Researcher: The target is precorrin-2 dehydrogenase from Bacteroidia, possibly a single domain of it: MANQNFLPIAIDIANQKILIVGGGQSAYSKLKILQRHNAEVEILAIDVCDEIKNSGVKYMQAPYHKSYLKDYLMLYSCSNNAELDRQIEKDCREEKVLVNIHDKPSRCQFVSPAIYRHGNISVAVSSNGENVYESIRIRNLIKDKLQLED

The starting design is a 76-residue minibinder: HPLTLFEQLMILMDRLFRLERQGRRADKGKARVVRAKIKATIRRMAEAGDDPYLDPYALMGNVRRIAEERGMTFHY

Structure prediction before any mutation:
């Protein structure tokens, strides 16, 4: 395990753009979650699935180039292309764009916690990126407790 | 309160790891069946969409990574 230490934070995404590189089902799944947070998301992929096309999101059908990075706060790579992911990680670190590489937690600068929202409260459970299942189990316990406190 | 799909997945994952750790020839068929149930459960989670903050494809990636670390092969 890389000696990673993830600080739990809440980041303000107002007036910021988030880029997803990849146009398949994993990209669409990430898009839906980000849109629930009212994030401004754009998609960059050579091939874009119908769900993304029908979502109303802005998408660009083009190959990745480093020049895209200057306009984004954060990037999620859902490309399933190891060579491209290495390039994206390198470029993001150089350009100071926060990067998450799908399926490669050791290459990520940030990880997605297990999230539950109730009204204006967001609950985020993180295991320092080490145990996604335990994070989800604990998030579910908290969710169940809140519902039972009517 | 019935088991959620996530809870069912955790039980299947635990059973798979126990079967693979034992490494018995008689358990190879059982492990194959459990792997199939894991894949189906993840697909059902994606299709159900009843947890708006859960990314089932992130769970698929994690399962695949764990399988690779333990010398198992998972096909989605």
């Amino acid at each position: 395990m890389a000696n990673q230490n993830f600080l739990p934070i809440a980041i303000d995404i107002a007036n910021q753009k988030i880029l997803i590189v990849g146009g398949g089902q994993s990209a669409y799944s990430k898009l839906k979650i980000l849109q629930r947070h009212n994030a401004e998301v754009e998609i960059l992929a050579i091939d874009v699935c119908d769900e993304i096309k029908n979502s109303g999101v802005k998408y660009m059908q083009a190959p990745y180039h480093k020049s895209y990075l200057k306009d984004y706060l954060m990037l999620y790579s859902c490309s399933n292309n190891a060579e491209l992911d290495r390039q994206i990680e390198k470029d993001c670190r150089e350009e100071k764009v926060l990067v998450n590489i799908h399926d490669k937690p050791s290459r990520c600068q940030f990880v997605s916690p297990a999230i539950y929202r109730h009204g204006n409260i967001s609950v985020a459970v993180s295991s320092n990126g080490e145990n996604v299942y335990e994070s989800i189990r604990i998030r579910n316990l908290i969710k169940d407790k809140l519902q039972l406190e009517d | 309160h019935p088991l959620t799909l996530f809870e069912q997945l955790m039980i299947l994952m635990d059973r798979l790891f126990r079967l693979e750790r034992q490494g018995r020839r008689a358990d190879k068929g059982k492990a194959r069946v459990v792997r199939a149930k894991i894949k189906a459960t993840i697909r059902r989670m994606a299709e159900a969409g009843d947890d708006p903050y859960l990314d089932p494809y992130a769970l698929m990636g994690n399962v695949r990574r764990i399988a690779e670390e333990r010398g198992m092969t998972f096909h989605y």

What is the site like?

Modeller: One side has the target's helical S29, K30, I33 and R36. Another has V132, Y133, I136, R137 and R139, and a target loop carries H102 and D103. All structures and binding effects here are computed, not measured. The starting binder cannot be reliably placed on the target.

Researcher: What happens with D to E at binder position 55, P to S at 56, N to S at 62 and R to W at 64?

Modeller: The candidate ranks lower. These substitutions lie in helix 3 and the preceding loop, but with neither design reliably placed, contacts offer no explanation.

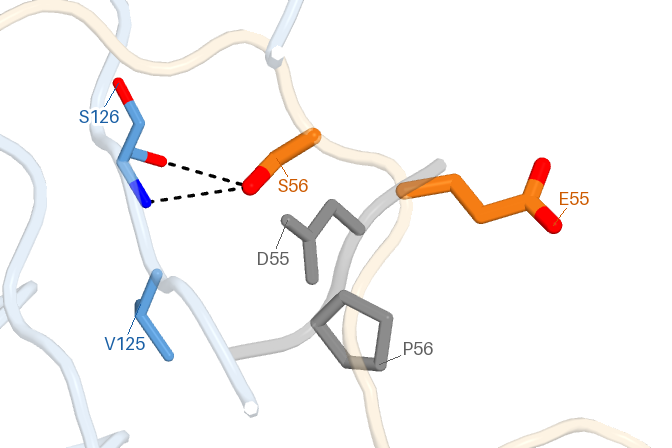
Positions 55 (D to E) and 56 (P to S) near target V125 and S126, superposed, with old side chains gray, new ones orange and target residues blue. In every panel, a dashed line is a polar contact in that particular model; the text follows the consensus of the predictions, so the two can differ.

Researcher: And M to E at position 10, P to E at 52, Y to G at 53 and Y to Q at 57?

Modeller: That is predicted to be damaging. Two aromatic rings go and acidic groups arrive, but the pose remains uncertain.

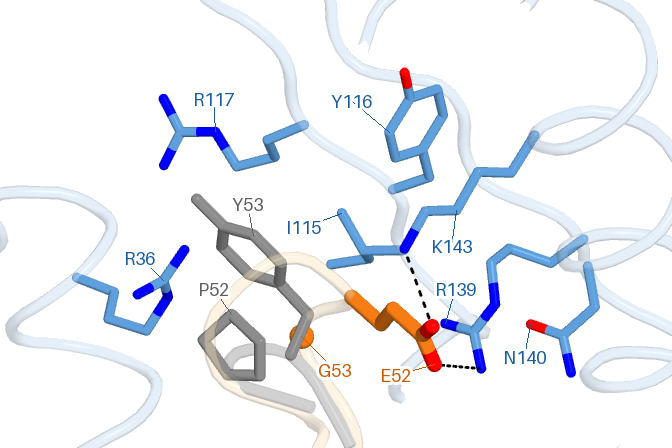
Positions 53 (Y to G) and 52 (P to E) near target R36, I115 and R117.

Researcher: F to I at position 6, with L to M at 54?

Modeller: This ranks lower. Both positions, in helix 1 and a loop, stay hydrophobic, and there is no dependable interface to interpret.

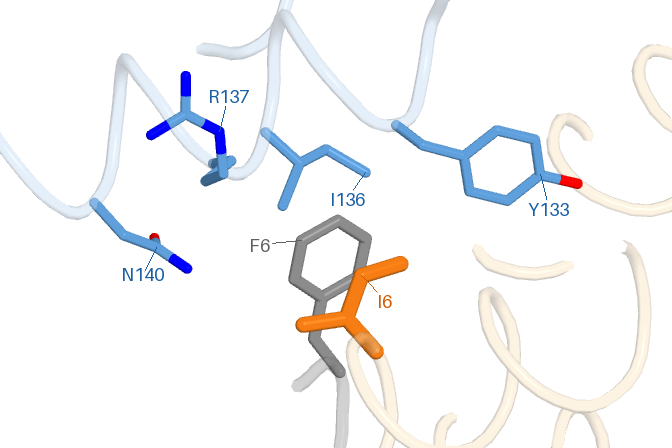
Position 6 (F to I) near target Y133, I136 and R137.

Researcher: Y to M at position 57 and R to K at 64?

Modeller: The pair is predicted to diminish binding. Helix 3 loses a ring and keeps its charge, with its placement still unresolved.

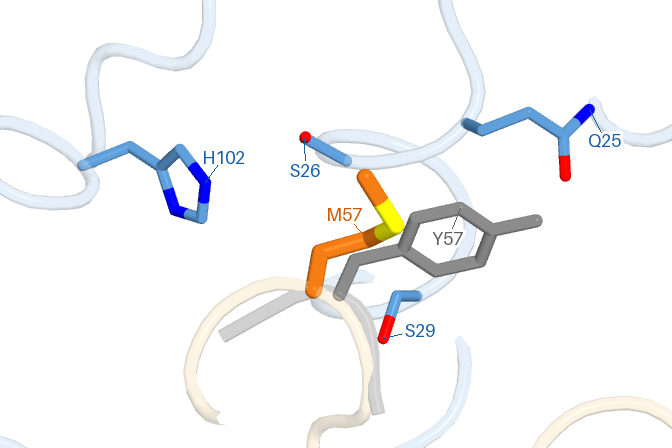
Position 57 (Y to M) near target Q25, S26 and S29.

Researcher: M to S at position 10, Y to F at 53, Y to W at 57 and G to R at 61?

Modeller: These are predicted to be neutral. Binder positions 53 and 57 stay aromatic, but no clear pose emerges. The starting design remains the parent sequence.

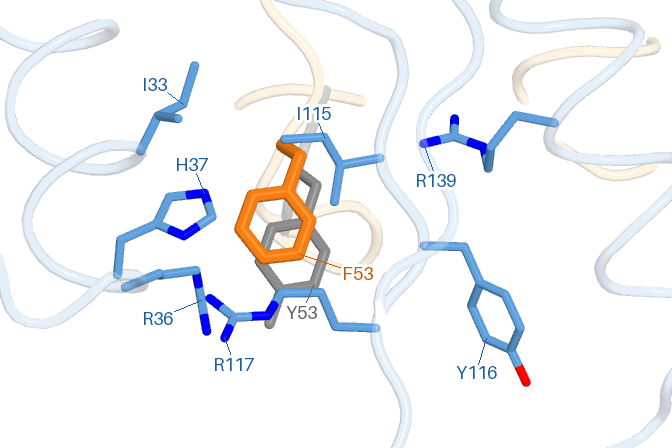
Position 53 (Y to F) near target R36, H37 and I115.

Researcher: M to E at position 10, with E to Q at 20?

Modeller: This is predicted to boost binding greatly, and becomes the parent sequence. The binder now adopts a defined pose. In helix 1, its E10 grazes target Y133 and R137, while its Q20 has no consistent partner. An acid may suit the arginine's neighborhood, but neither substitution is isolated, and such light contact hardly explains the gain.

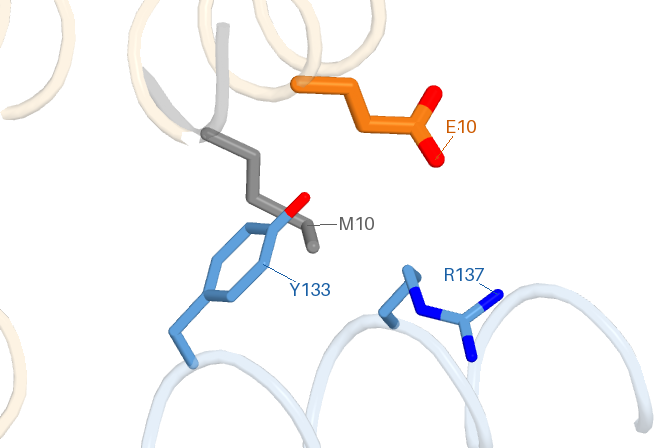
Position 10 (M to E) near target Y133 and R137.

Researcher: D to F at position 51, P to A at 52, N to L at 62 and F to N at 74?

Modeller: The candidate ranks far lower, and the pose becomes unreliable. In the parent, binder D51 forms a salt bridge with target R139, and binder P52 lies against target R36, hydrogen-bonding through its backbone. Binder N62 hydrogen-bonds to the target backbone at E130, V132 and Y133. Phenylalanine and leucine side chains cannot supply those polar links, a plausible cause. Binder F74 has no regular contact to lose.

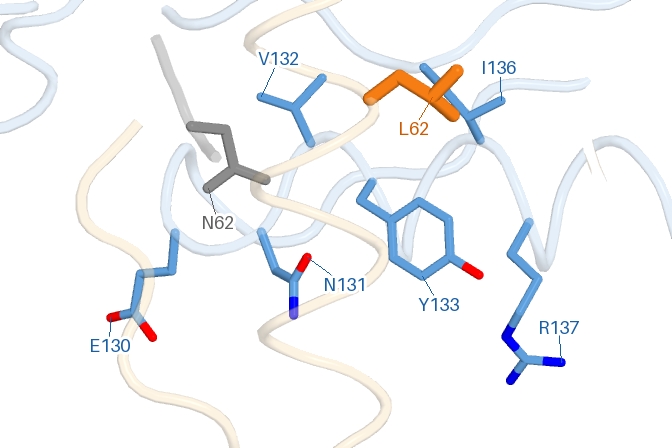
Position 62 (N to L), superposed on the parent's pose, near target E130, N131, V132 and Y133.

Researcher: M to Q at position 13 and Y to H at 57?

Modeller: They are predicted to be strongly deleterious, and the defined pose disappears. Binder M13 rests on target Y133 in the parent, and binder Y57 covers target Q25, S26 and S29. A polar amide and a smaller ring probably cover these surfaces less well.

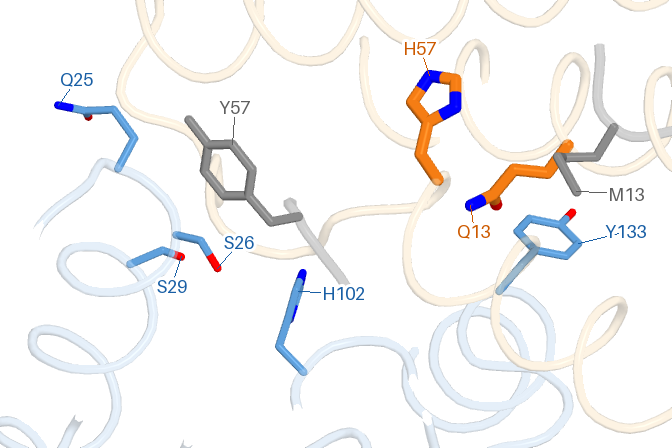
Positions 57 (Y to H) and 13 (M to Q), superposed on the parent's pose, near target Q25, S26, S29 and Y133.

Researcher: E to A at position 47 and N to Q at 62?

Modeller: The pair is predicted to be beneficial, and both are carried forward. Binder position 47, in helix 2, stays off the interface. The longer Q62 keeps the hydrogen bonds to the target backbone at V132 and Y133, and trades the one at E130 for one to target N131. Binder E10 also settles against target Y133. Extra reach may help, though the alanine could contribute.

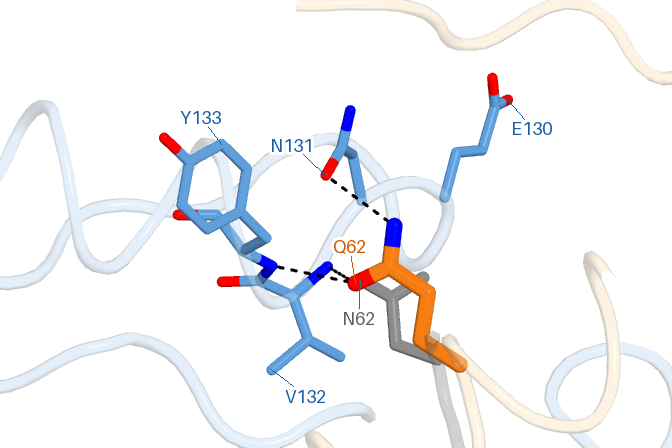
Position 62 (N to Q) near target E130, N131, V132 and Y133.

Researcher: Y to L at position 53 and R to E at 65?

Modeller: This ranks much lower, with no trustworthy pose. The parent's Y53 nestles among target R36, H37, I115 and R117, while its R65 forms a salt bridge with target D103 and leans on P105. Leucine offers no broad ring, and glutamate would face a like charge, so either could be responsible.

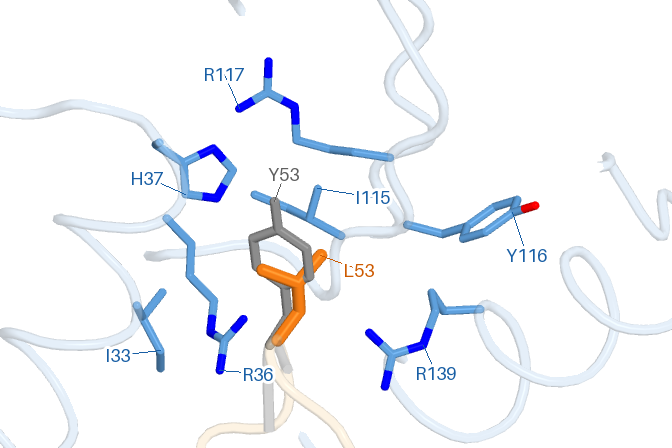
Position 53 (Y to L) near target R36, H37, I115 and R117.

Researcher: F to Y at position 6, E to M at 10, F to W at 17 and P to D at 52?

Modeller: Predicted binding diminishes sharply, and placement is again uncertain. Binder F6, E10 and F17 all meet target Y133 in the parent, so larger rings may crowd that patch. The proline that lies against target R36 goes too.

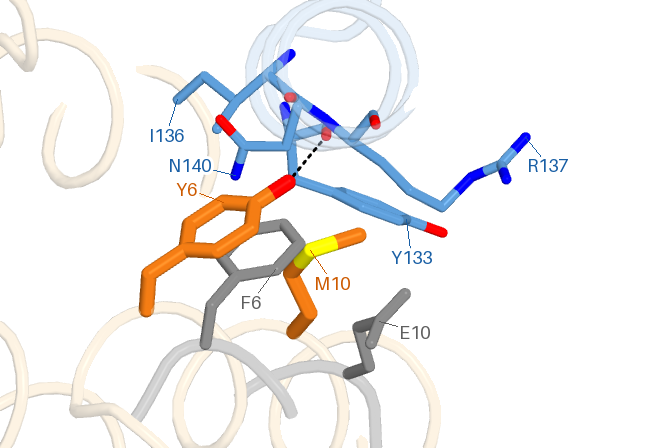
Positions 6 (F to Y) and 10 (E to M) near target Y133, I136 and R137.

Researcher: A to M at position 31, R to L at 35, A to E at 46 and E to S at 69?

Modeller: This is predicted to be advantageous, and becomes the parent sequence. None of these positions, in helices 2 and 3, steadily touches the target before or after. Elsewhere, binder Y76 gains hydrogen bonds to target H102 and D103, while binder L59 leaves target I136. The effect appears indirect.

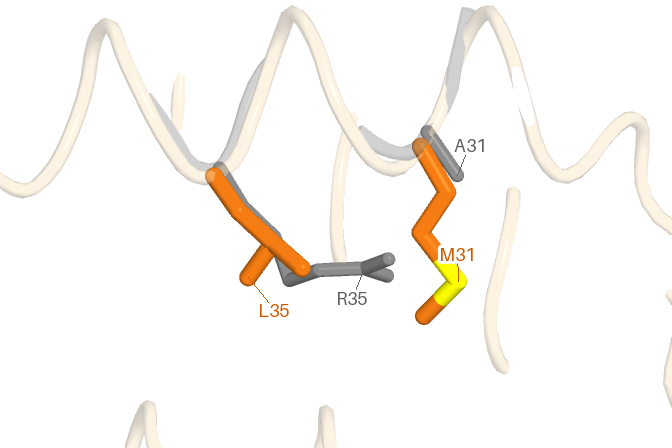
Positions 31 (A to M) and 35 (R to L), with no target residue close enough to draw.

Researcher: F to Q at position 6 and L to V at 54?

Modeller: The candidate ranks lower. Binder F6 lies across target Y133, I136 and R137, whereas glutamine only brushes target N140. Valine engages target I136 and R139 more than the loosely placed leucine does, but binder L9 loses target Y133. Lost hydrophobic cover may outweigh the new contacts.

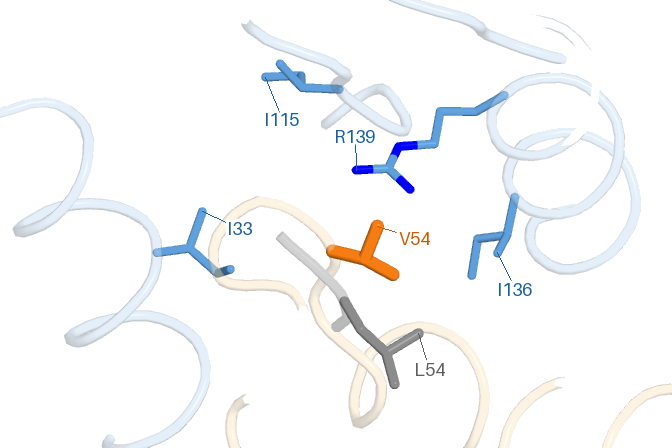
Position 54 (L to V) near target I33, I115, I136 and R139.

Researcher: E to Q at position 10 and A to S at 58?

Modeller: These are predicted to be tolerated, without gain, so the parent stays. Binder position 10 still meets target Y133, and position 58 still meets target V132. The charge at 10 therefore seems dispensable here.

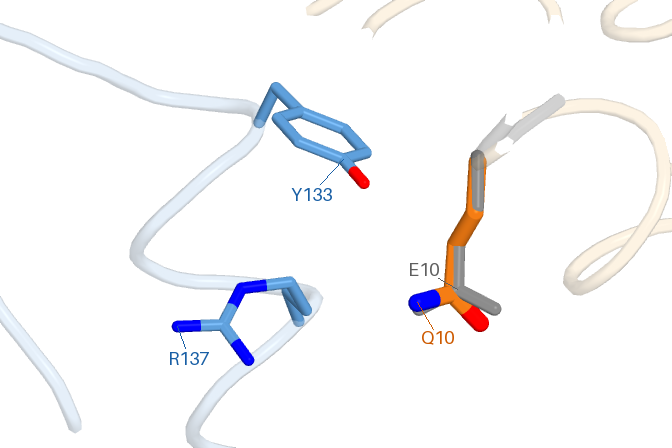
Position 10 (E to Q) near target Y133 and R137.

Researcher: D to H at position 51 and P to D at 56?

Modeller: That is predicted to be very damaging. Histidine gives up the salt bridge to target R139 and only skims N140. Position 56 shifts its faint contact from target S29 to I33. Binder F6 and L9 leave target Y133, suggesting disruption well beyond the substituted positions.

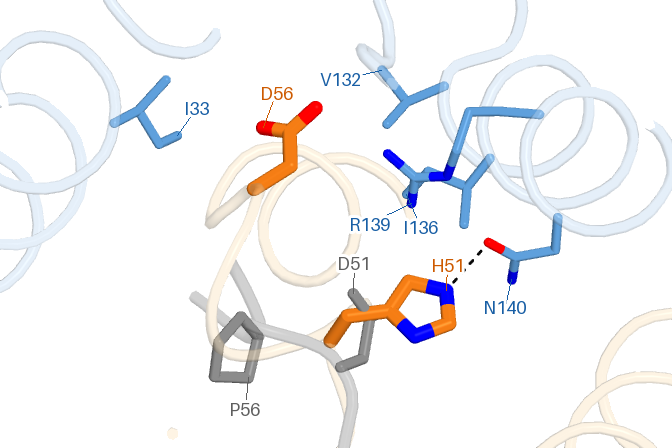
Positions 56 (P to D) and 51 (D to H), superposed, near target I33, R139 and N140.

Researcher: E to M at position 10, P to S at 52, Y to F at 53 and L to Q at 54?

Modeller: It ranks far lower. Methionine meets target R137 as well as Y133, but the binder loop shifts. Its S52 hydrogen-bonds to target R139 instead of R36, its Q54 bonds to the target backbone at I115, and its F53 leaves the tyrosine's niche. Binder D51 loses its salt bridge. The new bonds apparently cannot replace the original fit.

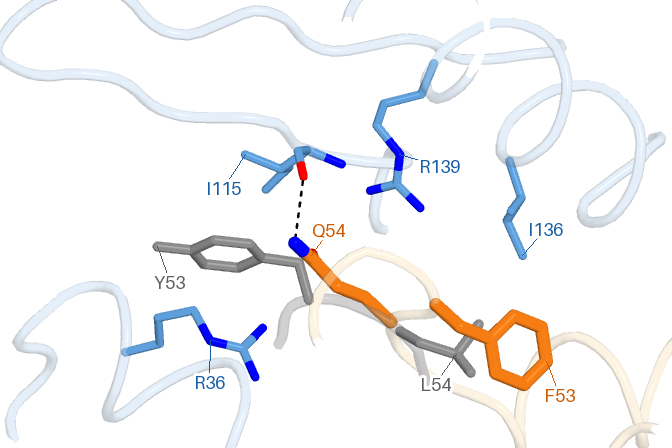
Positions 53 (Y to F) and 54 (L to Q), superposed, near target R36, I115, I136 and R139.

Researcher: L to Y at position 9, L to K at 59, Q to H at 62 and Y to Q at 76?

Modeller: The set is predicted to be severely deleterious. Binder position 9 keeps target Y133, but lysine at 59 moves from target V132 and Y133 to I136, bringing charge to a hydrophobic surface. Histidine loses the hydrogen bonds to target N131 and V132, and position 76 loses those to target H102 and D103. Any of these could matter.

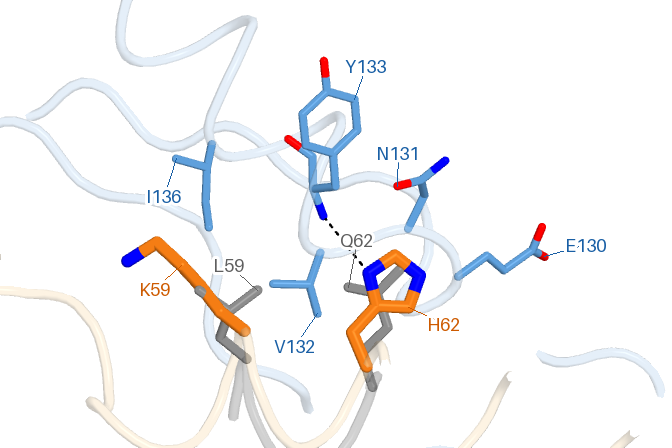
Positions 62 (Q to H) and 59 (L to K) near target N131, V132, Y133 and I136.

Researcher: D to T at position 51 and R to D at 65?

Modeller: This is predicted to diminish binding greatly. Threonine drops the salt bridge to target R139, and aspartate, replacing the partner of target D103, scarcely reaches that like charge. Both losses suggest that charge pairing matters.

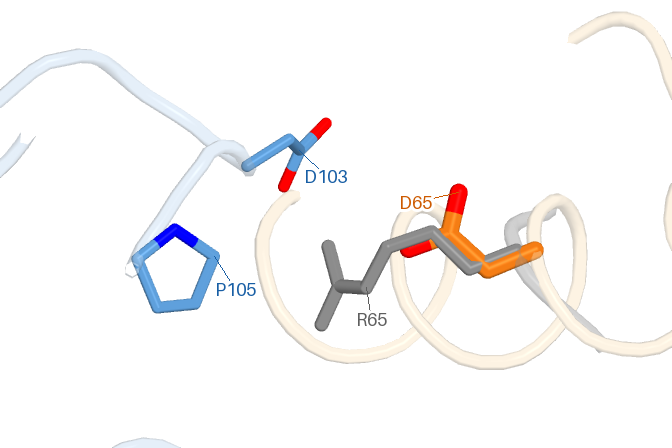
Position 65 (R to D) near target D103 and P105.

Researcher: D to E at position 55 and Y to F at 57?

Modeller: The pair is predicted to be neutral, and is not kept. Glutamate retains the salt bridge to target K30, though not aspartate's contacts with S29 and I33. Phenylalanine covers target Q25, S26 and S29 as tyrosine does, so the hydroxyl looks unnecessary.

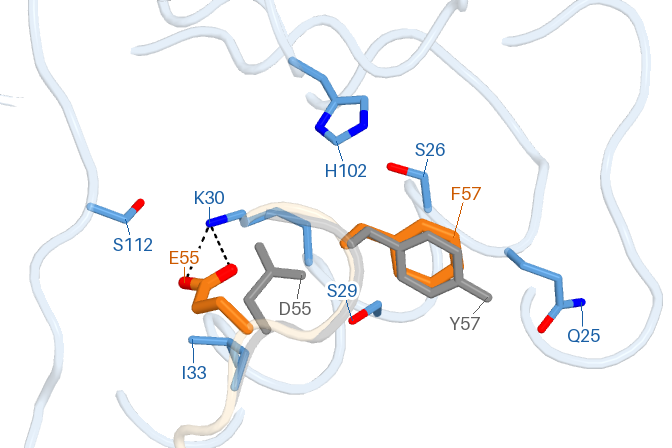
Positions 57 (Y to F) and 55 (D to E) near target Q25, S26, S29 and K30.

Researcher: Which design ranks highest overall?

Modeller: The current parent, which ranks far above the start and has a confidently predicted interface: HPLTLFEQLEILMDRLFRLQRQGRRADKGKMRVVLAKIKATIRRMEAAGDDPYLDPYALMGQVRRIAESRGMTFHY

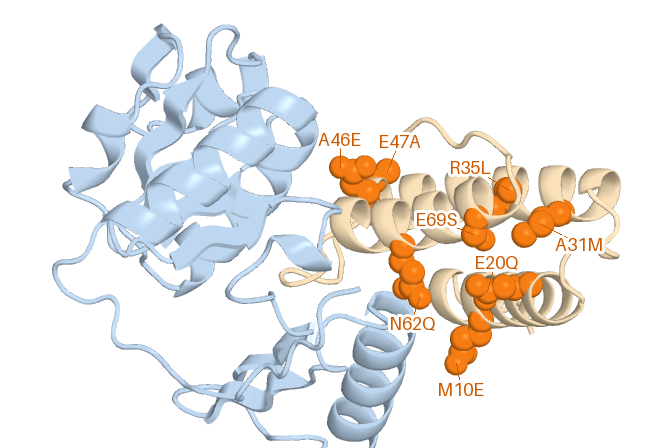
The final complex, with the target pale blue, the binder pale orange and side chains that differ from the start as orange spheres.

Researcher: What does this target want from a binder?

Modeller: The predictions favor hydrophobic cover around target Y133 and V132, from binder F6, L9, M13, F17 and L59, with E or Q at 10 and a small residue at 58. They favor binder P52 and Y53 beside target R36, and Y or F at 57. Glutamine at 62 suits the target backbone, and Y76 reaches target H102 and D103.

Charges should be complementary: acids at binder 51 and 55 for target R139 and K30, and arginines at 64 and 65 for target D103. Since the substitutions come in groups, individual roles remain inferences, but the predictions disfavor an acid at 65, losing the acid at 51, polar replacements at 6, 13 or 59, and remodelling the loop from 51 to 54.